Building a Minibinder Against a PD(D/E)XK Endonuclease Domain-Containing Protein

The target is a PD(D/E)XK endonuclease domain-containing protein from a marine sediment metagenome, and the binder is a minibinder of 76 residues. The site poses a mixed chemical problem. A helix offers a greasy face that must be covered with nonpolar side chains. Beside it runs a strand whose backbone can hydrogen-bond with a strand from the binder. Around both lie basic side chains, which invite negative charge and resist positive charge. All structures and outcomes here are computed, not measured, so whether a substitution strengthens, weakens or preserves binding is a prediction throughout.

Target sequence: MKMHSVTKGKRSELYVMAILLENGFKVFQTLADTEGIDCIVQGQGNKFYPIQIKSRAEFTKGDVVDVYDFTSDMFIIIYDVLTKKYWIIPSNDYQRLSKQEILKNGTPRYRLTWKKNRHELEKYEGEKGIEVFKSRVCPTTP

Starting binder sequence: MKPSDFTVDEIADALFVAQVAFMNLVAAGKPNPTKEEARAAVEKVQKENGIKSKFSLELFYKSFKKSKPGVIVFEN

This is the structural model for those sequences.
Amino acid sequence: MKMHSVTKGKRSELYVMAILLENGFKVFQTLADTEGIDCIVQGQGNKFYPIQIKSRAEFTKGDVVDVYDFTSDMFIIIYDVLTKKYWIIPSNDYQRLSKQEILKNGTPRYRLTWKKNRHELEKYEGEKGIEVFKSRVCPTTP
Amino acid sequence: MKPSDFTVDEIADALFVAQVAFMNLVAAGKPNPTKEEARAAVEKVQKENGIKSKFSLELFYKSFKKSKPGVIVFEN
């Protein structure tokens, strides 16, 4: 009932945040609208890692994920609502895997084609993605 | 309270309840509620949404102690 399209996007964000909390991460959510940043994780020391979440009700053949702005410390988390699979991708790796195109207004678009990159994306999926995330945000974890 | 004691769905429900209750309290001019006010805010959101998880109340207390105006902090 309260799961309309806007509510679906919010529910997807909550699911991703829940996954991070389940894995022991401290998660910050600002109440101000911050485009391109859905939540922030505190890593080792005083370093903060912005998270951009991209979700689909179901990824199908030919689906793409677009990112327009990110920093080197950012992670892109992709979530498939139907299968509940997720991928945690460092922004540098996302940039390498995506195709950059300059739009008519002069801004870059980094487009990741799902089917084309399926094998490369496996190393960021689920628990493998969590391990990638841990290694980047807590690099001296014993 | 451990993450292994709850499903991801239960944790997501708790996050929803905590966020809404916190925002409702701030909007009502009560950014520093009493325990009774906090419980009432959480229970109201739970009742309105059919959510019964005790995890949301515990998450709210943890988040409340560490949150600032404009930023909600979640941790286990």

On the target, Leu14, Met17, Ala18 and Leu21 form much of the greasy helical face, Val27 to Leu31 supply the strand and its end, and Lys10, Arg11 and Lys26 supply positive charge. The starting binder lays its first helix on the target helix, with Val8, Ile11, Leu15 and Phe16 facing inward. Its C-terminal strand, Val71 to Phe74, runs beside the target strand, with backbone hydrogen bonds from Ile72 to Gln29 and from Phe74 to Val27. Each mutant below is made from the template, the best design so far, and replaces it only if predicted to bind better.

1. The binder is changed by alanine 12 to arginine, leucine 15 to glutamate and valine 73 to threonine. What follows for binding is a predicted impairment, and the template stays. In the template, Ala12 touches target Leu14, Leu15 covers Met17, Ala18 and Leu21, and Val73 lies against Lys26 and Phe28. The mutant's own placement is too uncertain to list new contacts. A likely factor is the charge that glutamate 15 would bring to a nonpolar patch, though the three substitutions are not separated.

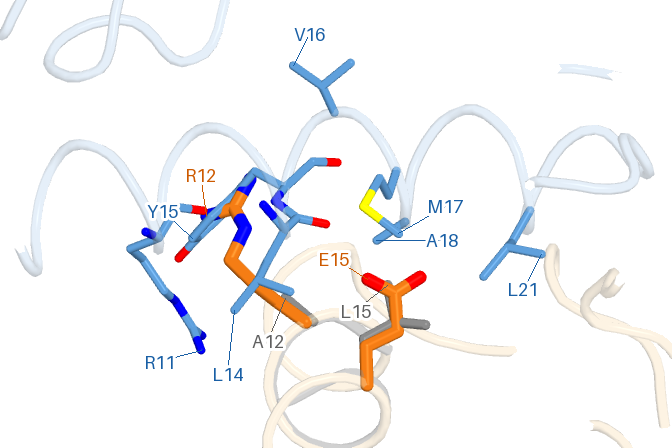
Close-up of leucine 15 to glutamate and alanine 12 to arginine, laid onto the earlier design's pose, with the old side chains in gray, the new ones in orange and target residues Arg11, Leu14, Tyr15, Val16, Met17, Ala18 and Leu21 in blue. Each close-up shows one of several predicted models, with close polar atoms joined by dashes; the description keeps to bonds found in a majority of the models.

2. Next comes the mutant with isoleucine 11 to proline, asparagine 49 to tyrosine and valine 73 to isoleucine: it is predicted to bind the target worse, and the template is kept. Ile11 sits in the first helix against target Ala18, Asn49 makes only slight contact with Lys2, and Val73 rests on Lys26 and Phe28. No reliable pose shows what replaces these contacts. Proline is poorly tolerated inside a helix, which may be part of the cause, but the other two substitutions could also contribute.

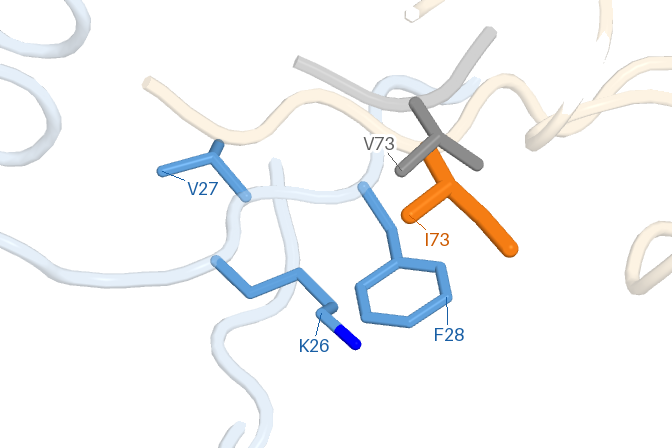
Close-up of valine 73 to isoleucine, with target residues Lys26, Val27 and Phe28 drawn.

3. Asparagine 49 to aspartate with glycine 70 to methionine, when compared with the template, produces looser predicted binding, so neither substitution is carried forward. Gly70 lies in the loop before the binder's strand and shares a backbone-to-backbone hydrogen bond with target Leu31. Asn49 again has little contact, only a brush with Lys2. The mutant's interface cannot be read with confidence. One possible reason is size: methionine puts a bulky side chain where glycine has none.

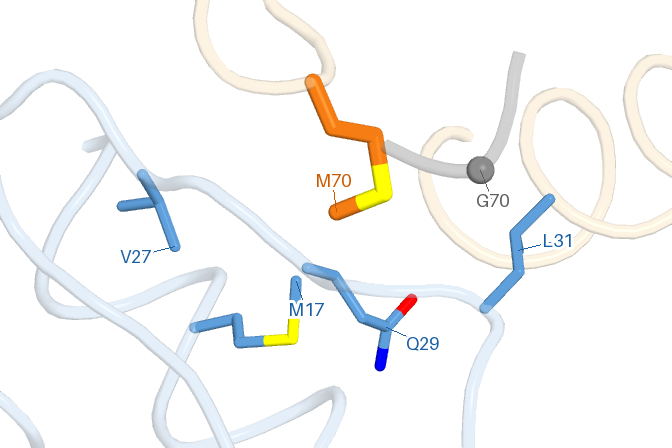
Close-up of glycine 70 to methionine, laid onto the earlier design's pose, with target residues Met17, Val27, Gln29 and Leu31 drawn.

4. A quick look at asparagine 49 to aspartate with valine 71 to glutamate: the pair seems to hurt binding, by prediction, and the template is unchanged. Val71 begins the binder's strand and lightly touches target Phe28, Gln29, Thr30 and Leu31. What glutamate does there is unresolved, because the model does not settle on a pose. Exchanging a small nonpolar side chain for a charged one beside Phe28 may be unfavorable, but aspartate 49 is present too.

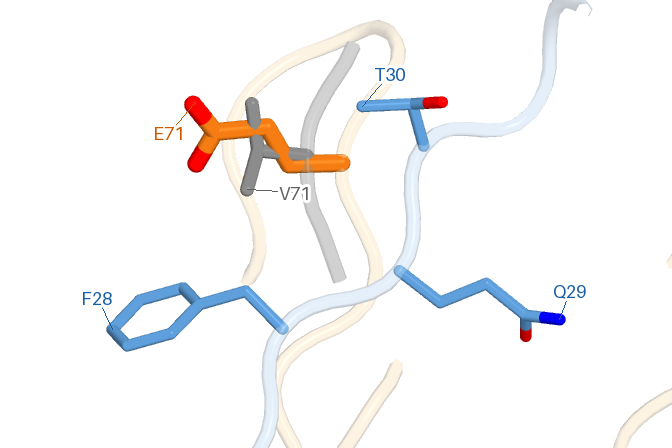
Close-up of valine 71 to glutamate, with target residues Phe28, Gln29 and Thr30 drawn.

5. Predicted change in binding for isoleucine 11 to valine with phenylalanine 74 to tyrosine: a decrease. The template remains in place. Ile11 covers target Ala18, while Phe74 packs against Met17 and Leu21 and holds a backbone hydrogen bond with Val27. The new contacts are not dependable. Valine is smaller than isoleucine and may cover the helix less well; whether tyrosine 74 helps or harms cannot be told from this pair.

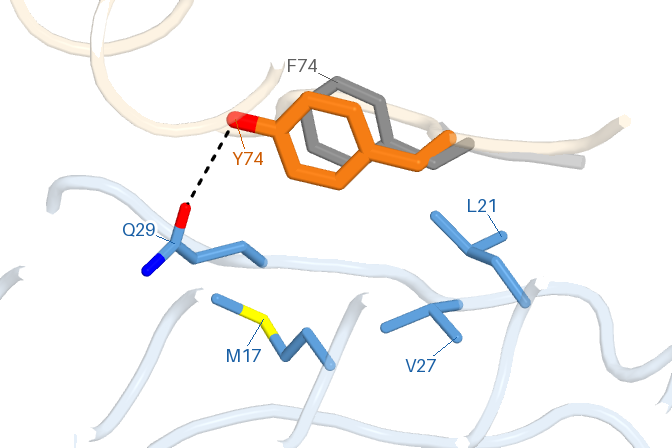
Close-up of phenylalanine 74 to tyrosine, with target residues Met17, Leu21, Val27 and Gln29 drawn.

6. The binder is changed by proline 3 to alanine, phenylalanine 22 to methionine and phenylalanine 74 to glutamine. What follows is a predicted impairment of binding, and the mutant is set aside. Pro3 has no steady contact with the target. Phe22 packs on target Leu31, and Phe74 on Met17 and Leu21. The replacement contacts remain unknown for want of a trustworthy pose. Glutamine is polar where phenylalanine met nonpolar side chains, a plausible but unisolated cause.

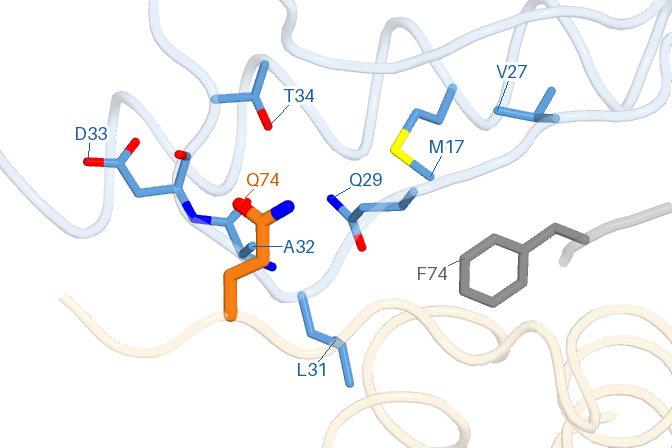
Close-up of phenylalanine 74 to glutamine, laid onto the earlier design's pose, with target residues Met17, Val27, Gln29, Leu31, Ala32, Asp33 and Thr34 drawn.

7. Now take the mutant with glutamine 19 to glutamate and phenylalanine 74 to tyrosine: it is predicted to bind the target better, and it becomes the new template. Gln19 had hydrogen bonds to target Lys10 and Gln29. Glutamate 19 forms a salt bridge with Lys10, keeps the hydrogen bond to Gln29 and packs on Gln29 and Leu31. Tyrosine 74 gives up Met17 but keeps Leu21 and the backbone bond to Val27, and adds packing and a hydrogen bond to Gln29. Elsewhere, Phe16 gains Met3 and Asp9 loses its salt bridge with Arg11. The negative charge opposite Lys10 probably helps, although the two substitutions arrive together.

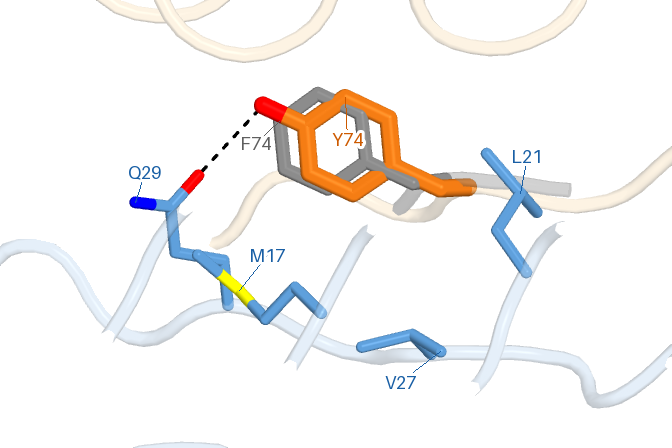
Close-up of phenylalanine 74 to tyrosine, with target residues Met17, Leu21, Val27 and Gln29 drawn.

8. Glutamate 19 to glutamine with glycine 70 to aspartate, when compared with the template, produces looser predicted binding; both are dropped. Here the modelled contacts are readable. Glutamine 19 loses the salt bridge with Lys10 and the hydrogen bond to Gln29, leaving only slight contact with Lys10, Leu14 and Gln29. Aspartate 70 keeps glycine's backbone hydrogen bond with Leu31, and Tyr74 gains packing on Met17. The lost charge pairing is the likeliest reason, though aspartate 70 may also carry a cost.

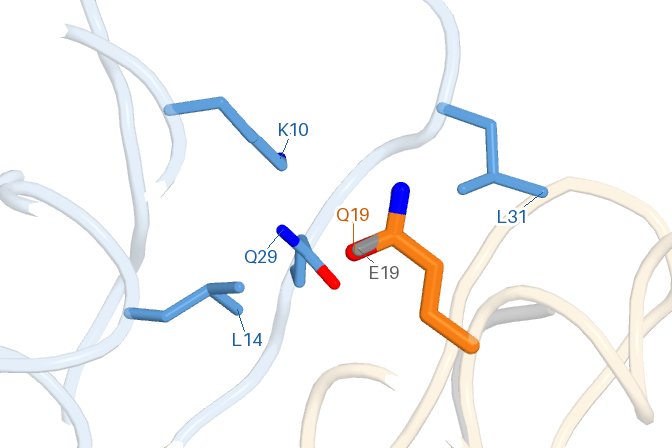
Close-up of glutamate 19 to glutamine, with target residues Lys10, Leu14, Gln29 and Leu31 drawn.

9. In brief, valine 8 to alanine with aspartate 13 to lysine seems to hurt binding badly, by prediction, and the template holds. Val8 packs on target Ile19 from the first helix. Asp13 now only grazes Met3, though in the starting design it paired with Arg11. The mutant's contacts cannot be assigned. Lysine reverses the charge near a basic part of the target, which may add repulsion; the smaller alanine 8 may matter as well.

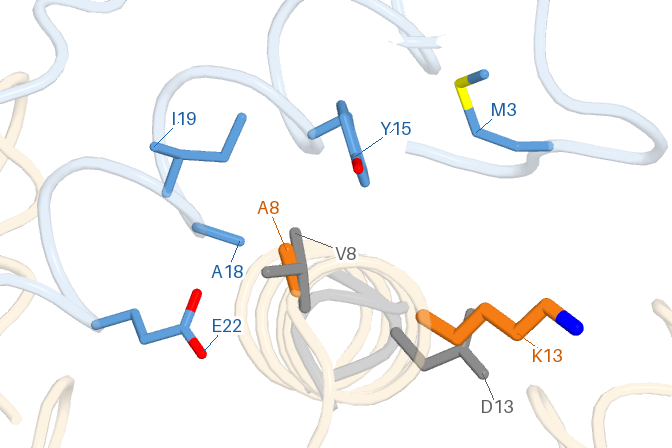
Close-up of valine 8 to alanine and aspartate 13 to lysine, with target residues Met3, Tyr15, Ala18, Ile19 and Glu22 drawn.

10. Predicted change in binding for glutamate 19 to isoleucine with tyrosine 74 to leucine: a large decrease. The template survives. Glu19 has its salt bridge with Lys10 and hydrogen bond to Gln29, while Tyr74 packs on Leu21 and Gln29 and hydrogen-bonds to Gln29. No firm pose is available for the pair. Both new side chains are nonpolar and cannot replace those polar interactions, which is a reasonable explanation for the pair but does not apportion the loss.

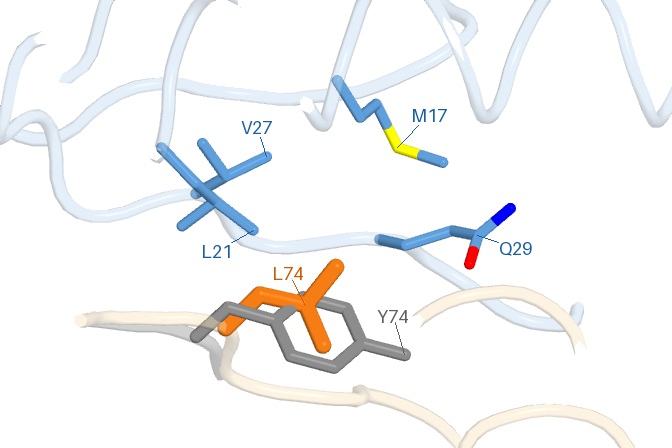
Close-up of tyrosine 74 to leucine, with target residues Met17, Leu21, Val27 and Gln29 drawn.

11. The binder is changed by aspartate 13 to histidine and leucine 59 to alanine. What follows is a severe predicted impairment of binding, so the template is retained. Both positions have only marginal contact with the target, Asp13 with Met3 and Leu59 with Leu21. The contacts therefore do not explain so large an effect, and the mutant's pose is too unsure to help. Losing the negative charge at position 13 may contribute.

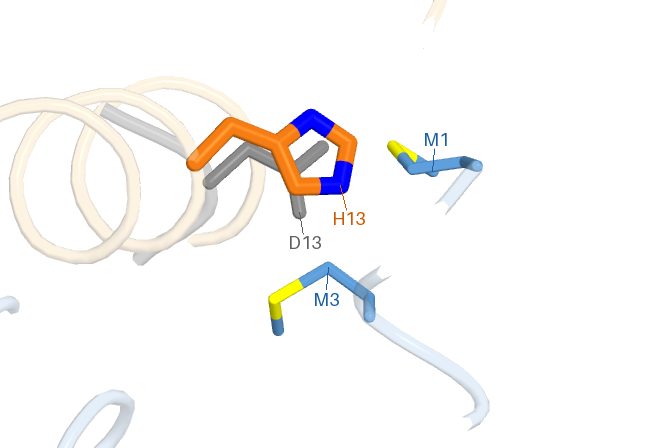
Close-up of aspartate 13 to histidine, with target residues Met1 and Met3 drawn.

12. Consider the mutant with glycine 70 to glutamine and valine 71 to tryptophan: it is predicted to bind the target far worse, and the template goes forward as before. Gly70 has its backbone hydrogen bond with Leu31, and Val71 packs on Phe28. Where the new side chains settle is not clear. Both are much larger than the residues they replace and may not fit between the strands' neighbors, but their effects cannot be divided.

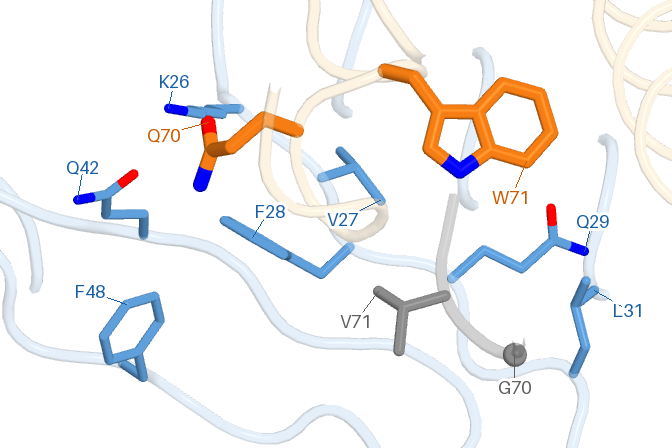
Close-up of valine 71 to tryptophan and glycine 70 to glutamine, laid onto the earlier design's pose, with target residues Lys26, Val27, Phe28, Gln29, Leu31, Gln42 and Phe48 drawn.

13. Proline 3 to tyrosine, phenylalanine 6 to tryptophan and valine 17 to isoleucine, when compared with the template, produce much tighter predicted binding. All three are carried forward in a new template. Pro3 packed on target Glu22; tyrosine 3 packs on Leu21 instead. Tryptophan 6 makes the same slight contact with Glu22 as phenylalanine did, and residue 17 has no steady contact before or after. Val8 gains Glu22 and Ile11 gains Leu21, but Phe22 loses Leu31 and Val73 loses Lys26. The aromatic, largely nonpolar tyrosine suits Leu21, yet these mixed contact changes do not fully explain so large a gain.

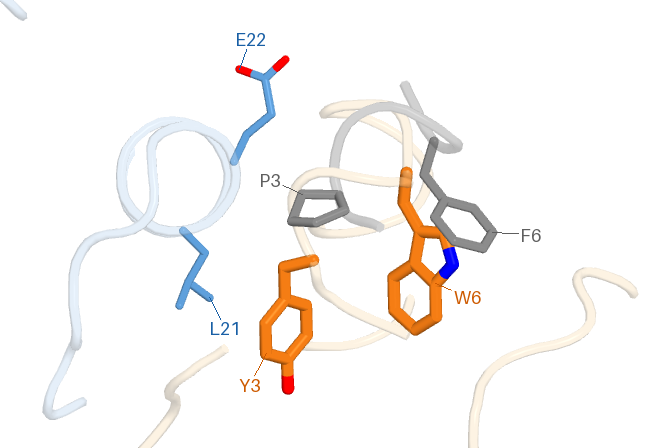
Close-up of proline 3 to tyrosine and phenylalanine 6 to tryptophan, with target residues Leu21 and Glu22 drawn.

14. At a glance, serine 4 to arginine, phenylalanine 16 to histidine and glycine 70 to proline seem to hurt binding greatly, by prediction, and none is kept. Ser4 lightly touches target Leu21 and Glu22. Phe16 packs on Met3, Val6 and Leu14, and Gly70 hydrogen-bonds through its backbone to Leu31. The model offers no settled view of the altered interface. Histidine is more polar than phenylalanine and probably suits that nonpolar pocket less well, but it is one of three changes.

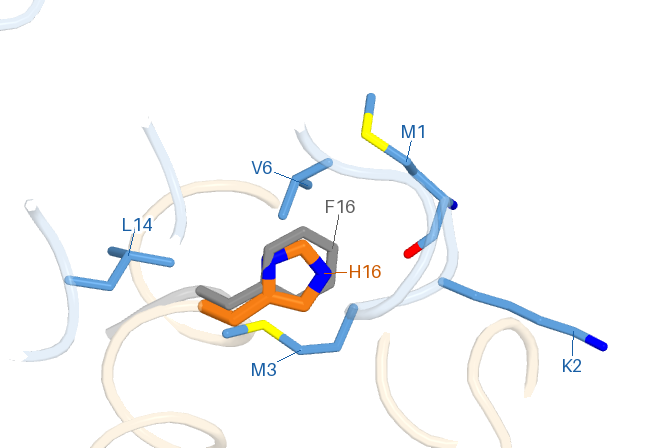
Close-up of phenylalanine 16 to histidine, laid onto the earlier design's pose, with target residues Met1, Lys2, Met3, Val6 and Leu14 drawn.

15. Predicted change in binding for tyrosine 3 to glutamate, phenylalanine 16 to tryptophan and isoleucine 72 to methionine: a decrease. The template is not replaced. Glutamate 3 loses the contact with Leu21. Tryptophan 16 keeps Met3, Val6 and Leu14 and adds Met1 and Lys2, while methionine 72 preserves both the backbone bond to Gln29 and the packing on Leu31. Val8 loses Glu22 and Ile11 loses Leu21, despite new contacts at Lys2 and Met3 from elsewhere in the binder. A charged side chain in place of tyrosine beside Leu21 may account for some of the loss.

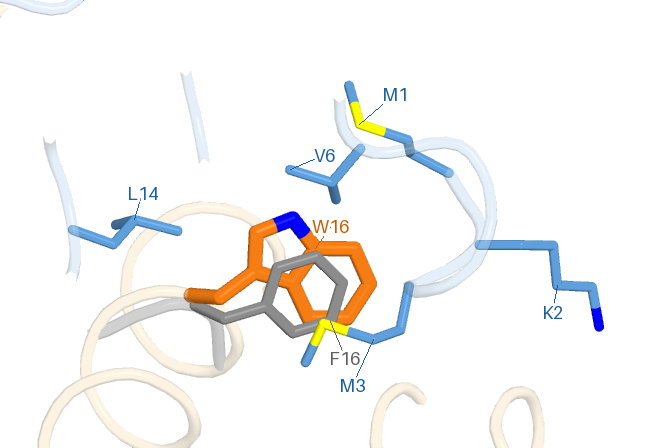
Close-up of phenylalanine 16 to tryptophan, with target residues Met1, Lys2, Met3, Val6 and Leu14 drawn.

16. The binder is changed by methionine 23 to glutamine and glutamine 46 to glutamate. What follows for binding is no net effect, by prediction, and the template stays. Met23 has slight contact with target Leu31; glutamine 23 packs on it more firmly. Residue 46 has no steady target contact in either form. Glu19 also gains packing on Lys10. These small gains do not translate into better predicted binding, and the contacts do not say why.

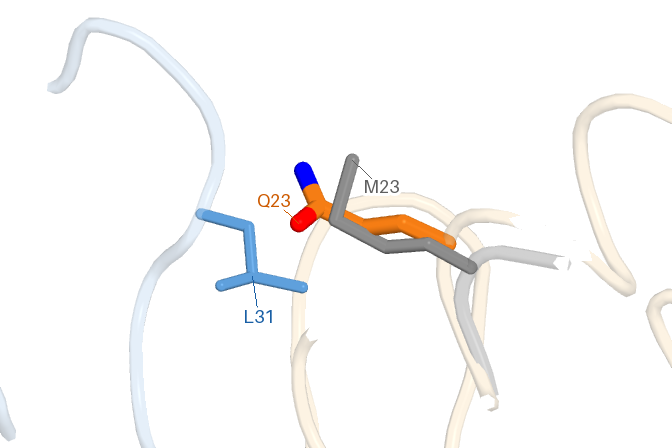
Close-up of methionine 23 to glutamine, with target residue Leu31 drawn.

17. Last is the mutant with leucine 15 to glutamine, glutamate 19 to aspartate and glutamate 75 to leucine: it is predicted to bind the target far worse, and the template is left as it was. Leu15 packs on Leu14, Met17, Ala18 and Leu21, Glu19 pairs with Lys10, and Glu75 pairs with Lys26. The mutant's replacement contacts are unresolved. Polar glutamine in the middle of a nonpolar patch is a likely liability, though the changes at both charged positions may add to it.

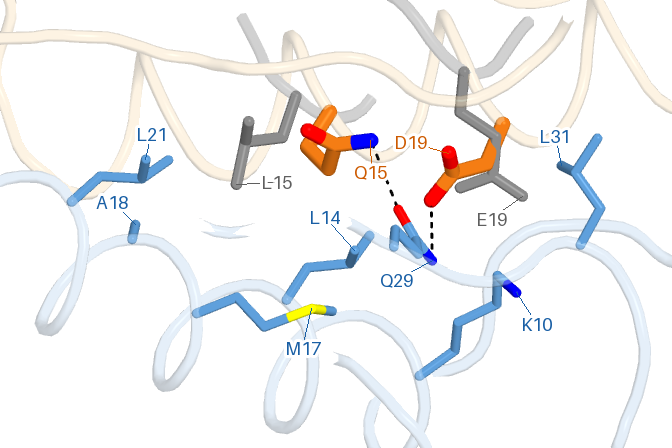
Close-up of leucine 15 to glutamine and glutamate 19 to aspartate, with target residues Lys10, Leu14, Met17, Ala18, Leu21, Gln29 and Leu31 drawn.

The best design overall is therefore the template set by mutant 13. It differs from the starting binder by tyrosine 3, tryptophan 6, isoleucine 17, glutamate 19 and tyrosine 74, and is predicted to bind far better than the start.

Final binder sequence: MKYSDWTVDEIADALFIAEVAFMNLVAAGKPNPTKEEARAAVEKVQKENGIKSKFSLELFYKSFKKSKPGVIVYEN

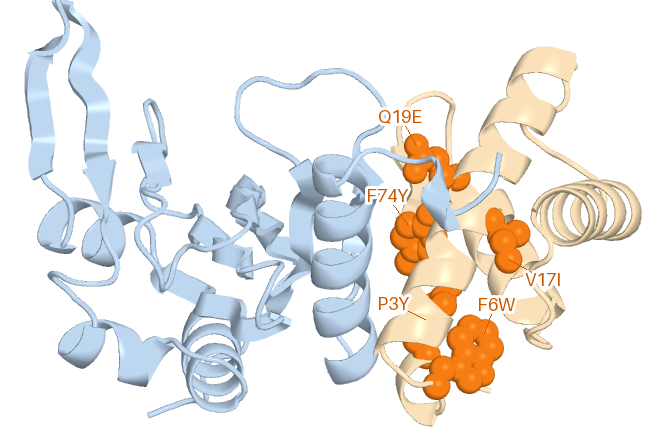
The whole final complex, with the target in pale blue, the binder in pale orange and the side chains that differ from the start shown as orange spheres.

What does this target want from a binder? The predictions favor a nonpolar first helix: Val8, Ile11, Leu15 and Phe16 cover the target's helical face, from Leu14 to Leu21. Every mutant that altered one of these residues was predicted worse, including the one with tryptophan at position 16, but always alongside other changes. Leu15 is the clearest place to avoid polarity or charge, since neither glutamate nor glutamine appeared in a successful mutant.

At position 19, the predictions favor glutamate, which can meet Lys10 and Gln29 together. Glutamine, isoleucine and aspartate all accompanied losses when they replaced it. At position 74, tyrosine is favored alongside glutamate 19, where it reaches Gln29 as well as Leu21; its earlier failure beside valine 11 shows that context matters. At position 3, tyrosine belongs to the most successful combination, but its separate contribution is unknown.

Along the binder's strand, the predictions favor keeping Val71 small and nonpolar, and preserving the backbone pairing of Ile72 and residue 74 with the target. Gly70 is best left alone: methionine, aspartate, glutamine and proline all came with losses, though never as single changes. Negative charge is worth keeping at Asp13 and at Glu75, which faces Lys26. Added positive charge near the target's basic residues is best avoided, and Lys66, already close to Lys26, remains an untested place to look.